# Shaping a nanobody against a bacterial four-helix bundle protein

Target, a bacterial four-helix bundle protein: MFKFQRLNVWVKAKDYSRELFLIANRLPSSYRFSFADQLIRAGLSITNNIAEGTGRLTSLEQRNFYNMAKGSVYETVNILIVLSEEGFVKSENLDGMVDGADEISKMLTGLINRK

Starting binder, a 115-residue nanobody: QVQLQESGGGLVQPGGSLRLSCAASGSITRIFYMGWYRQPPGKQREWVATIVYYGLILYADSVKGRFAISRDNAKNTVYLQMNDLKPEDTAVYYCNADINDRLSWGQGTQVTVSS

In silico complex, binder last:
Amino acid sequence: MFKFQRLNVWVKAKDYSRELFLIANRLPSSYRFSFADQLIRAGLSITNNIAEGTGRLTSLEQRNFYNMAKGSVYETVNILIVLSEEGFVKSENLDGMVDGADEISKMLTGLINRK
Amino acid sequence: QVQLQESGGGLVQPGGSLRLSCAASGSITRIFYMGWYRQPPGKQREWVATIVYYGLILYADSVKGRFAISRDNAKNTVYLQMNDLKPEDTAVYYCNADINDRLSWGQGTQVTVSS
Repeated sequence: MFKFQRLNVWVKAKDYSRELFLIANRLPSSYRFSFADQLIRAGLSITNNIAEGTGRLTSLEQRNFYNMAKGSVYETVNILIVLSEEGFVKSENLDGMVDGADEISKMLTGLINRK
Repeated sequence: QVQLQESGGGLVQPGGSLRLSCAASGSITRIFYMGWYRQPPGKQREWVATIVYYGLILYADSVKGRFAISRDNAKNTVYLQMNDLKPEDTAVYYCNADINDRLSWGQGTQVTVSS
């Protein structure tokens, strides 16, 4: 088992990203293929950056990757808000995803600020 | 060890309603989704509805507008409210869930809609 698999933030980001993939896959083909692609890439970036950070030797490098993961969380929230305004994400699902994103962001901030 | 237990099946006339329940029990760390499948007599099992961790809800086209999935996170329980039941809804209804990164199935509950 790799280090990142033991982190609660990685486990939560995995579930968050899996739900993003389900949302992206239901978007109509004629409507915003670029939005679906961007959402999938941003979701993968969260978990990829967390995992990559745990593999770095220095705290500076680790914090850089965790900060990039946090940025990708913000990117997914932006996209979800736009999709909700376009009628593709219901308000209850948006609220749940935003709550999950906030939790993940706070956990990443905690890792960034750790001595 | 995780177990899924369905309840609420029975005999109902066309146009009637039933509410199915499925409770998960055992060593539950995380539930990514819960949902329902059904197996009509002599046919293959087919997907009905799913509710995902952050609130995404998905329905098969054949039940949209008639069935409503919901959950109670405190009880690890998913519900299927079935309205305007038709003879073609007759089936064994199975609960399924992704719990602790493993797919689990209940034993099923019979729903019979008799004309």

The site was a helical surface formed by target residues from Val11 to Arg26 and from Glu92 to Gly100, mixing charged and nonpolar side chains. All three of the nanobody's CDR loops reached it. Numbering runs sequentially along each chain rather than following an antibody scheme. Every structure and binding effect here was computed, not measured.

## CDR1 and CDR2 around the target's Asp15 and Glu19

The starting binder served as the first lead. Round 1 changed its Phe32 to Lys and Tyr53 to Arg. Phe32 had rested against the target's Asp15, Arg18 and Leu22, while the Tyr53 backbone hydrogen-bonded to target Glu19. Scoring placed the pair's predicted binding far below the current lead's. No reliable pose emerged, and this round alone could not separate the substitutions.

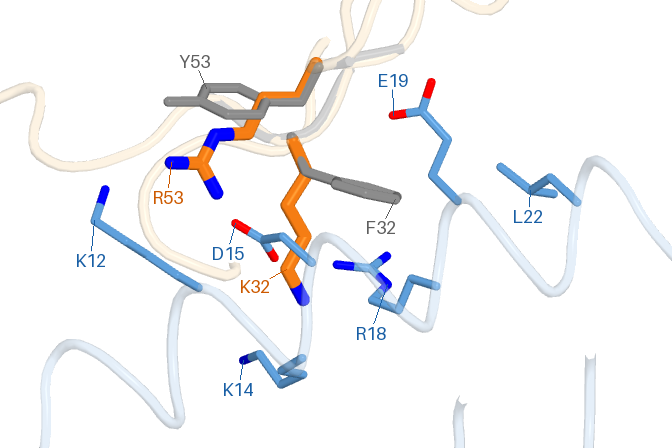
Phe32 to Lys and Tyr53 to Arg, overlaid on the earlier pose near target Asp15, Arg18, Glu19 and Leu22, with old side chains gray, new ones orange and target residues blue. Throughout, dashed lines are the polar contacts of just the one model drawn; the description keeps to bonds found in a majority of the models.

Round 2 changed Phe32 to Tyr, adding a hydroxyl to that same ring. Predicted binding showed a large loss against the current lead, with no dependable pose. The spot may have lacked room or a partner for a polar tip.

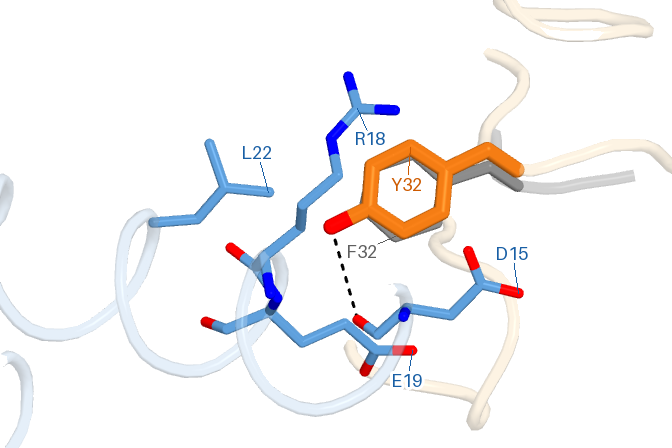
Phe32 to Tyr beside target Asp15, Arg18, Glu19 and Leu22.

Round 3 changed Tyr53 to Pro, at the backbone link to target Glu19. Computationally, this binder bound far less favorably than the current lead and found no settled position. Proline has no amide hydrogen and restricts the backbone, either of which could have disrupted that link.

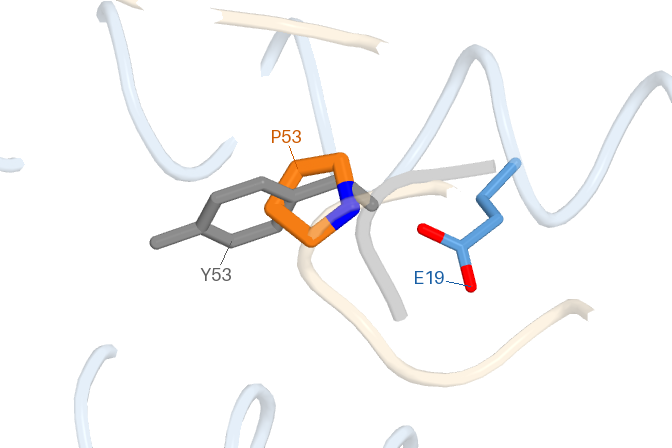
Tyr53 to Pro beside target Glu19.

Round 4 changed Val52 to Tyr, where the valine had nestled against target Glu19 and Leu22. Scoring put its predicted binding below the current lead's, and its placement was uncertain. Tyrosine was probably too long for the space.

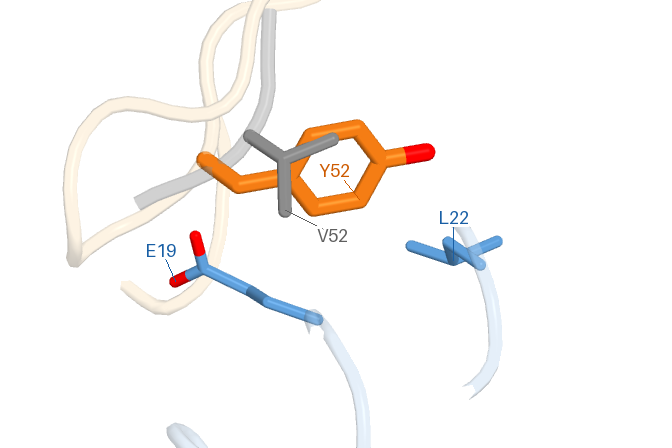
Val52 to Tyr beside target Glu19 and Leu22.

Round 5 changed Tyr54 to Gln. The tyrosine had lain across target Tyr16, Glu19, Gly96, Met97 and Gly100, with backbone hydrogen bonds to Glu19 and Asn93. The predicted result was a large loss relative to the current lead, without a trustworthy pose. Glycines leave flat patches on a helix, which a ring likely covered better than a flexible chain.

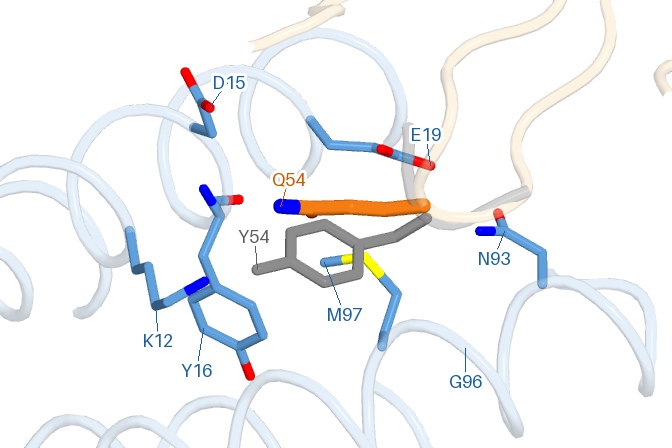
Tyr54 to Gln, overlaid on the earlier pose near target Tyr16, Glu19, Gly96 and Met97.

## The charged rim and the CDR2 turn

Round 6 changed Asp101 to Glu in CDR3, where the aspartate had formed a salt bridge with target Lys14. In the model, the variant bound far less favorably than the current lead and had no clear pose. The charge was unchanged, so side-chain length or loop shape may have mattered, though the contacts did not explain so large an effect.

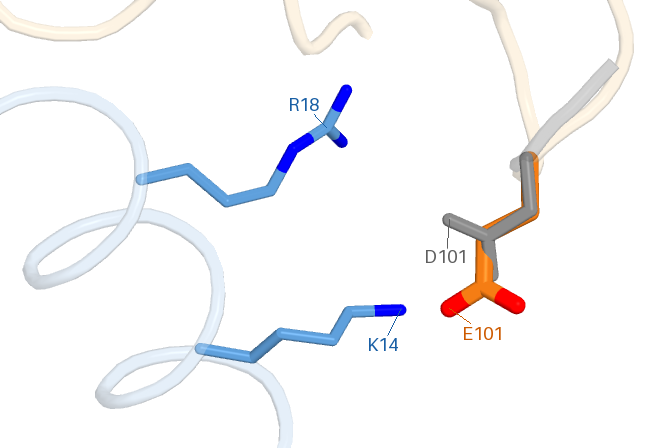
Asp101 to Glu, overlaid on the earlier pose near target Lys14 and Arg18.

Round 7 changed Val52 to Ile and Leu56 to Pro. Val52 had touched target Glu19 and Leu22; Leu56 had touched both, plus Ile23, and hydrogen-bonded to Glu19 through its backbone. Predicted binding scored far below the current lead's, with no reliable pose. Proline could have broken that bond, but the isoleucine might also have contributed.

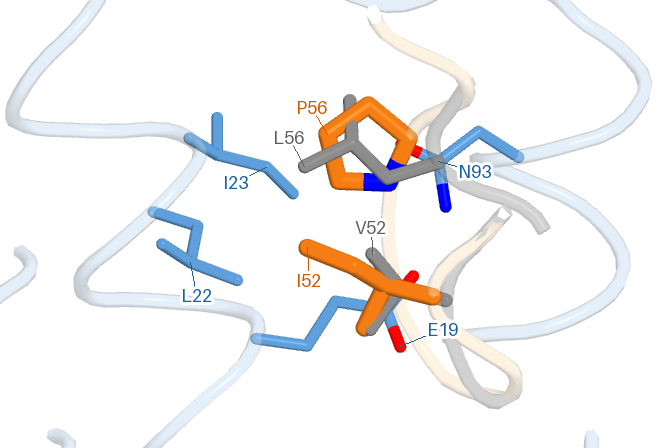
Val52 to Ile and Leu56 to Pro, overlaid on the earlier pose near target Glu19, Leu22 and Ile23.

Round 8 changed Gly55 to Asp and Leu56 to Asn, both at positions whose backbone had bonded to target Glu19. Modelled binding showed a large loss against the current lead, and the binder could not be placed with confidence. An acid near Glu19 and the removal of a nonpolar contact were both plausible causes.

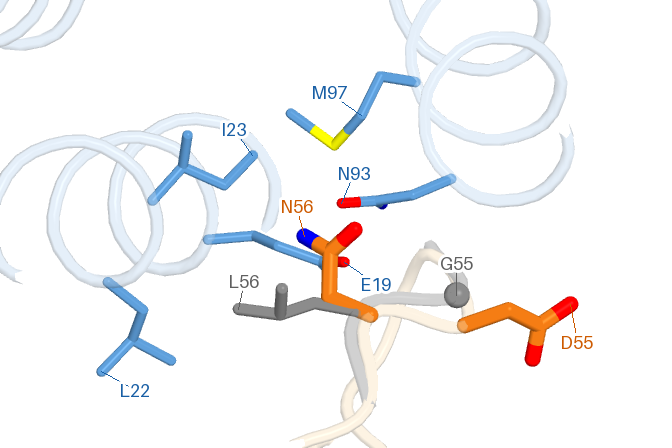
Gly55 to Asp and Leu56 to Asn, overlaid on the earlier pose near target Glu19, Leu22 and Ile23.

Round 9 changed Phe32 to Met and Leu56 to Asn, replacing two side chains that had met target Leu22. Computationally, the pair bound far less favorably than the current lead, with no settled pose. Poorer cover of that leucine was a possible reason, though neither substitution was tested alone.

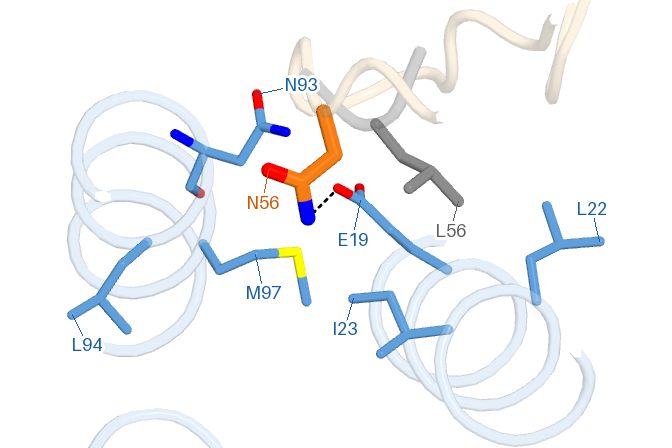
Leu56 to Asn beside target Glu19, Leu22 and Ile23.

Round 10 changed Arg30 to Glu and Leu58 to Tyr. Arg30 had formed a salt bridge with target Asp15, close to the like-charged Lys14 and Arg18, while Leu58 had leaned on target Arg26. Scoring placed predicted binding far below the current lead's and gave no dependable pose. Reversing the charge facing Asp15 may have hurt, as may the added bulk at position 58.

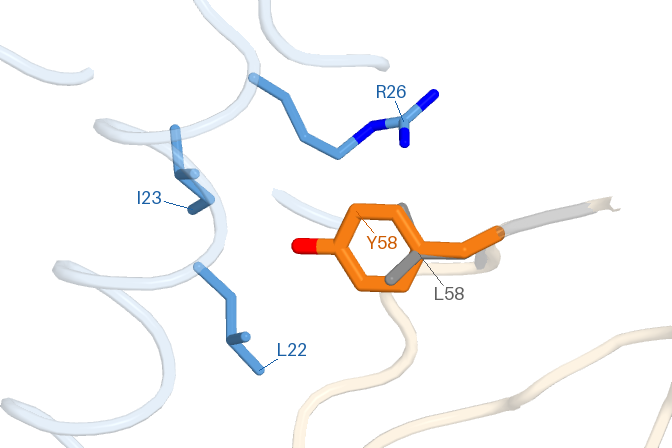
Leu58 to Tyr, overlaid on the earlier pose near target Leu22, Ile23 and Arg26.

## CDR2 between the target's Glu19 and Asn93

Round 11 changed Val52 to His and Tyr53 to Arg. Val52 had touched target Glu19 and Leu22, and Tyr53 had offered its backbone bond to Glu19. Predicted binding showed a large gain over the current lead, and both substitutions were carried forward.

His52 kept the valine's contacts. Arg53 kept the backbone bond and added packing and a salt bridge with target Asp15, despite approaching target Lys12. The binder's Tyr54 gave up its contacts with target Asn93 and Gly96 for a backbone-to-backbone bond with Met97. The salt bridge was an attractive explanation, but this round did not isolate it.

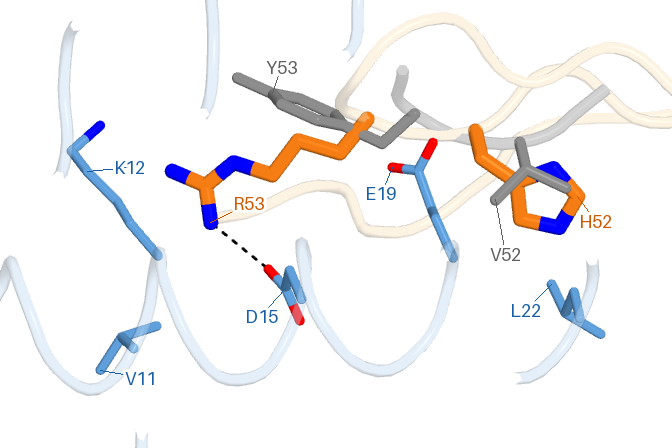
Val52 to His and Tyr53 to Arg beside target Lys12, Asp15, Glu19 and Leu22.

Round 12 changed Ile57 to Ala. In the new lead, the Ile57 backbone had hydrogen-bonded to target Asn93. Computationally, the variant bound less favorably than the current lead. Ala57 made no lasting target contact, and Tyr54 switched back from the Met97 bond to Asn93 and Gly96. Since alanine has the same backbone groups, the isoleucine side chain probably helped position the loop.

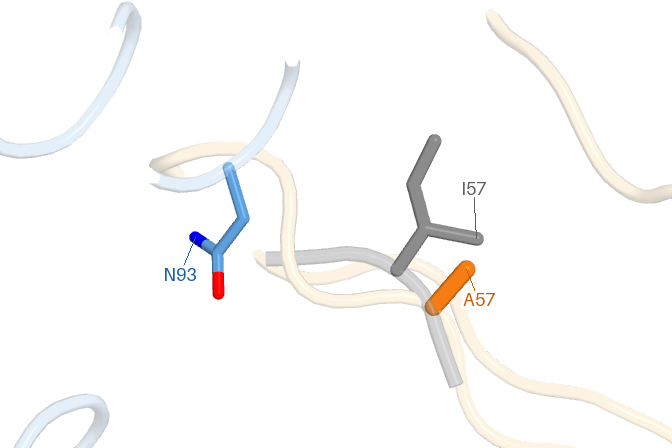
Ile57 to Ala beside target Asn93.

Round 13 changed Leu56 to Tyr and Tyr59 to Trp. Leu56 had bonded to target Glu19 and sat against Glu19, Leu22, Ile23 and Asn93, whereas Tyr59 had only grazed target Arg26. Predicted binding scored far below the current lead's, with no reliable pose. Crowding at position 56 seemed plausible, although the tryptophan could not be excluded.

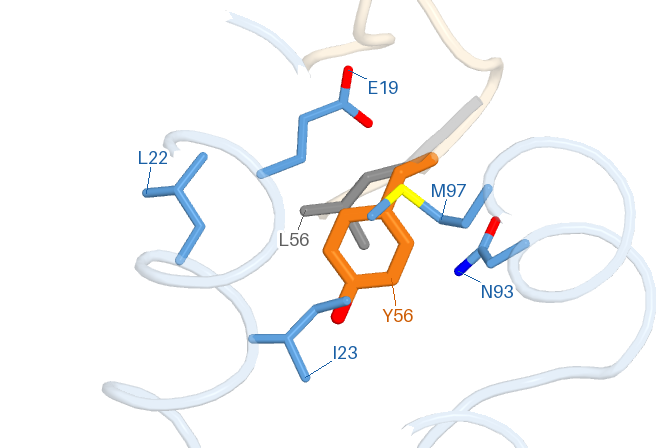
Leu56 to Tyr, overlaid on the earlier pose near target Glu19, Leu22, Ile23 and Asn93.

Round 14 changed His52 to Ala, removing the ring that had touched target Glu19 and Leu22. Predicted binding was about level with the current lead, which kept His52. Ala52 reached Glu19 but not Leu22, while the binder's Arg30 picked up target Val11 and its Trp47 met target Arg26. Either the histidine had added little, or these contacts offset its removal.

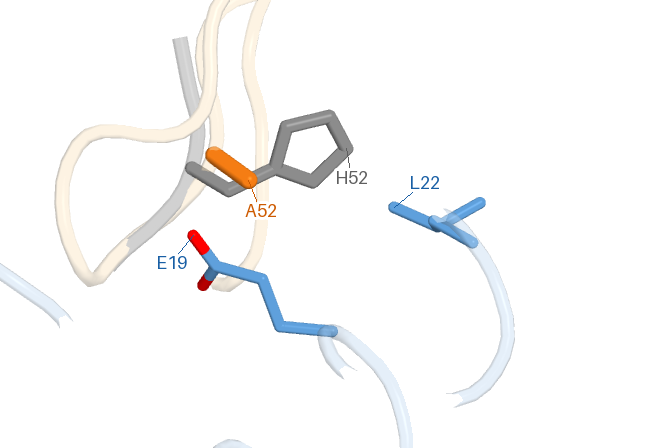
His52 to Ala beside target Glu19 and Leu22.

Round 15 changed Tyr54 to Met and Ile57 to Asn. Tyr54 had spanned target Asp15, Tyr16, Glu19, Met97 and Gly100, with backbone bonds to Glu19 and Met97; Ile57 had bonded to Asn93. In the model, this binder bound far less favorably than the current lead and lacked a clear pose. Both positions had already proved sensitive, so either could have been responsible.

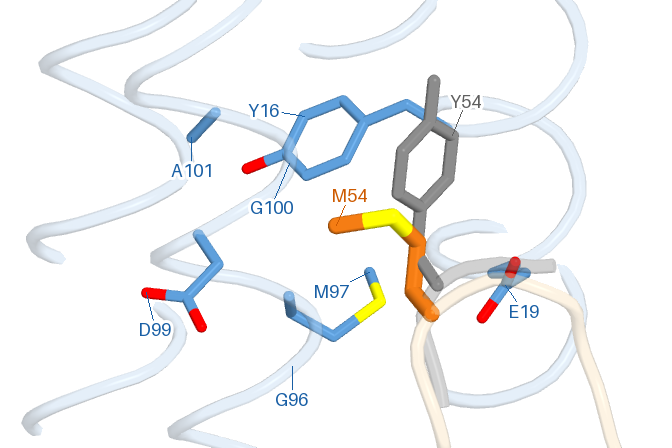
Tyr54 to Met, overlaid on the earlier pose near target Tyr16, Glu19, Met97 and Gly100.

## The surface from the target's Asp15 to Arg26

Round 16 changed Arg30 to Asp and Arg53 to Phe. Both arginines had formed salt bridges with target Asp15. Scoring put predicted binding far below the current lead's, with no trustworthy pose. Removing both partners of Asp15 while bringing an acid toward it was the likely cause.

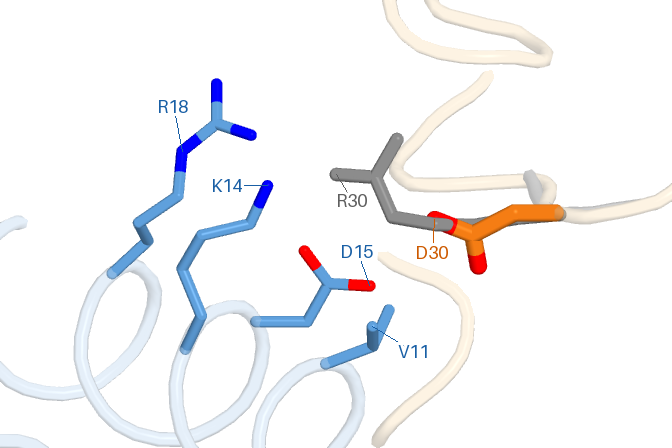
Arg30 to Asp, overlaid on the earlier pose near target Val11, Lys14, Asp15 and Arg18.

Round 17 changed His52 to Val, restoring the starting residue against target Glu19 and Leu22. The predicted result was a large gain over the current lead, and the variant took its place.

Val52 touched the same residues, Arg30 gained target Val11, and Tyr54 traded its Met97 backbone bond for Asn93 and Gly96. Those shifts had also appeared in variants that did not improve, so a better fit of the compact, branched valine was the likelier reason. Arg53 was now the only difference from the start, which isolated its benefit and pointed to Lys32 as the problem in round 1.

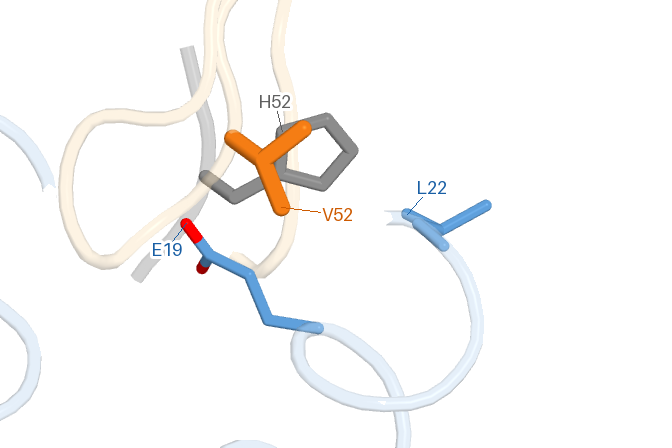
His52 to Val beside target Glu19 and Leu22.

Round 18 changed Arg30 to Asp and Leu58 to Asp. Arg30 had touched target Val11 and paired with Asp15, and Leu58 had rested on target Arg26. Computationally, the pair bound far less favorably than the current lead.

Asp30 sat near the like-charged Asp15, and Asp58 only brushed Arg26, forming no salt bridge. The binder's Leu56 gained contact with Arg26, its Lys64 moved away from that arginine, and Tyr54 lost Asp15. Repulsion and lost packing probably both contributed.

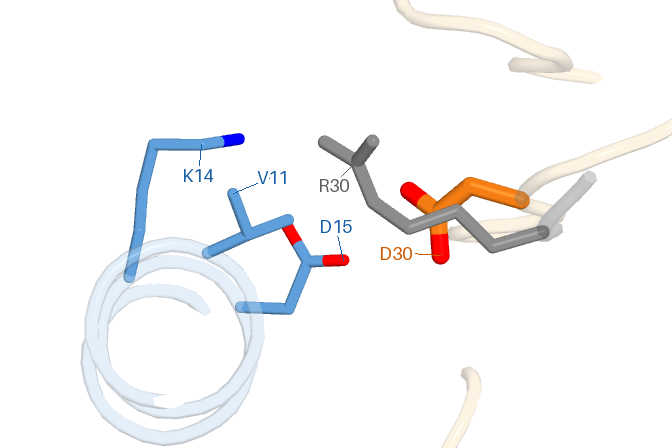
Arg30 to Asp beside target Val11, Lys14 and Asp15.

## The complete interface

The best design came from round 17. It differed from the start only by Tyr53 to Arg, had a confidently modelled interface, and was predicted to bind far better.

Final binder: QVQLQESGGGLVQPGGSLRLSCAASGSITRIFYMGWYRQPPGKQREWVATIVRYGLILYADSVKGRFAISRDNAKNTVYLQMNDLKPEDTAVYYCNADINDRLSWGQGTQVTVSS

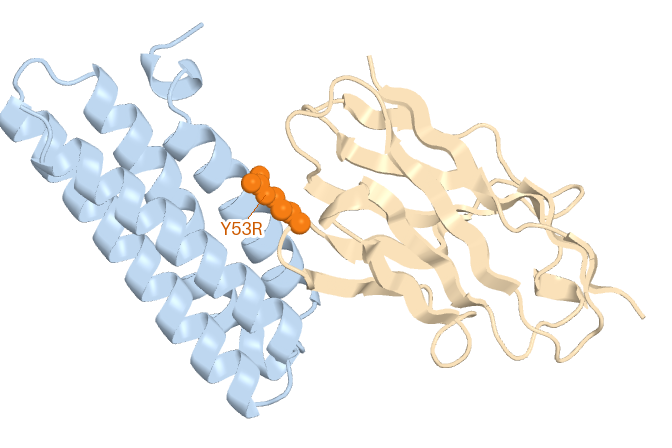
The whole final complex, with the target pale blue, the binder pale orange and the side chain that differs from the start as orange spheres.

## What this target wants from a binder

The predictions favored a CDR2 loop whose backbone, from positions 53 to 56, hydrogen-bonded to target Glu19. Within that loop they favored compact Val52 against target Leu22, the flat ring of Tyr54 over target Gly96, Met97 and Gly100, and Ile57 as a probable support. Gly55, Leu56 and Leu58 were also retained, the leucines covering target Leu22, Ile23 and Arg26, though these three were changed only alongside other residues.

Around this core, the predictions favored arginines at binder positions 53 and 30 facing target Asp15, with firmer evidence for 53. They also favored Phe32 against target Asp15 and Arg18, and the short acid Asp101 opposite target Lys14. The binder's Asp98 paired with target Arg18 but was never varied.

The models argued against proline in the CDR2 turn, a large ring at 52, a polar or charged replacement for Phe32, and loss of the ring at 54. Every variant with an acid at 30 also fared poorly. Even a single added hydroxyl at 32 or methylene at 101 was predicted to be costly.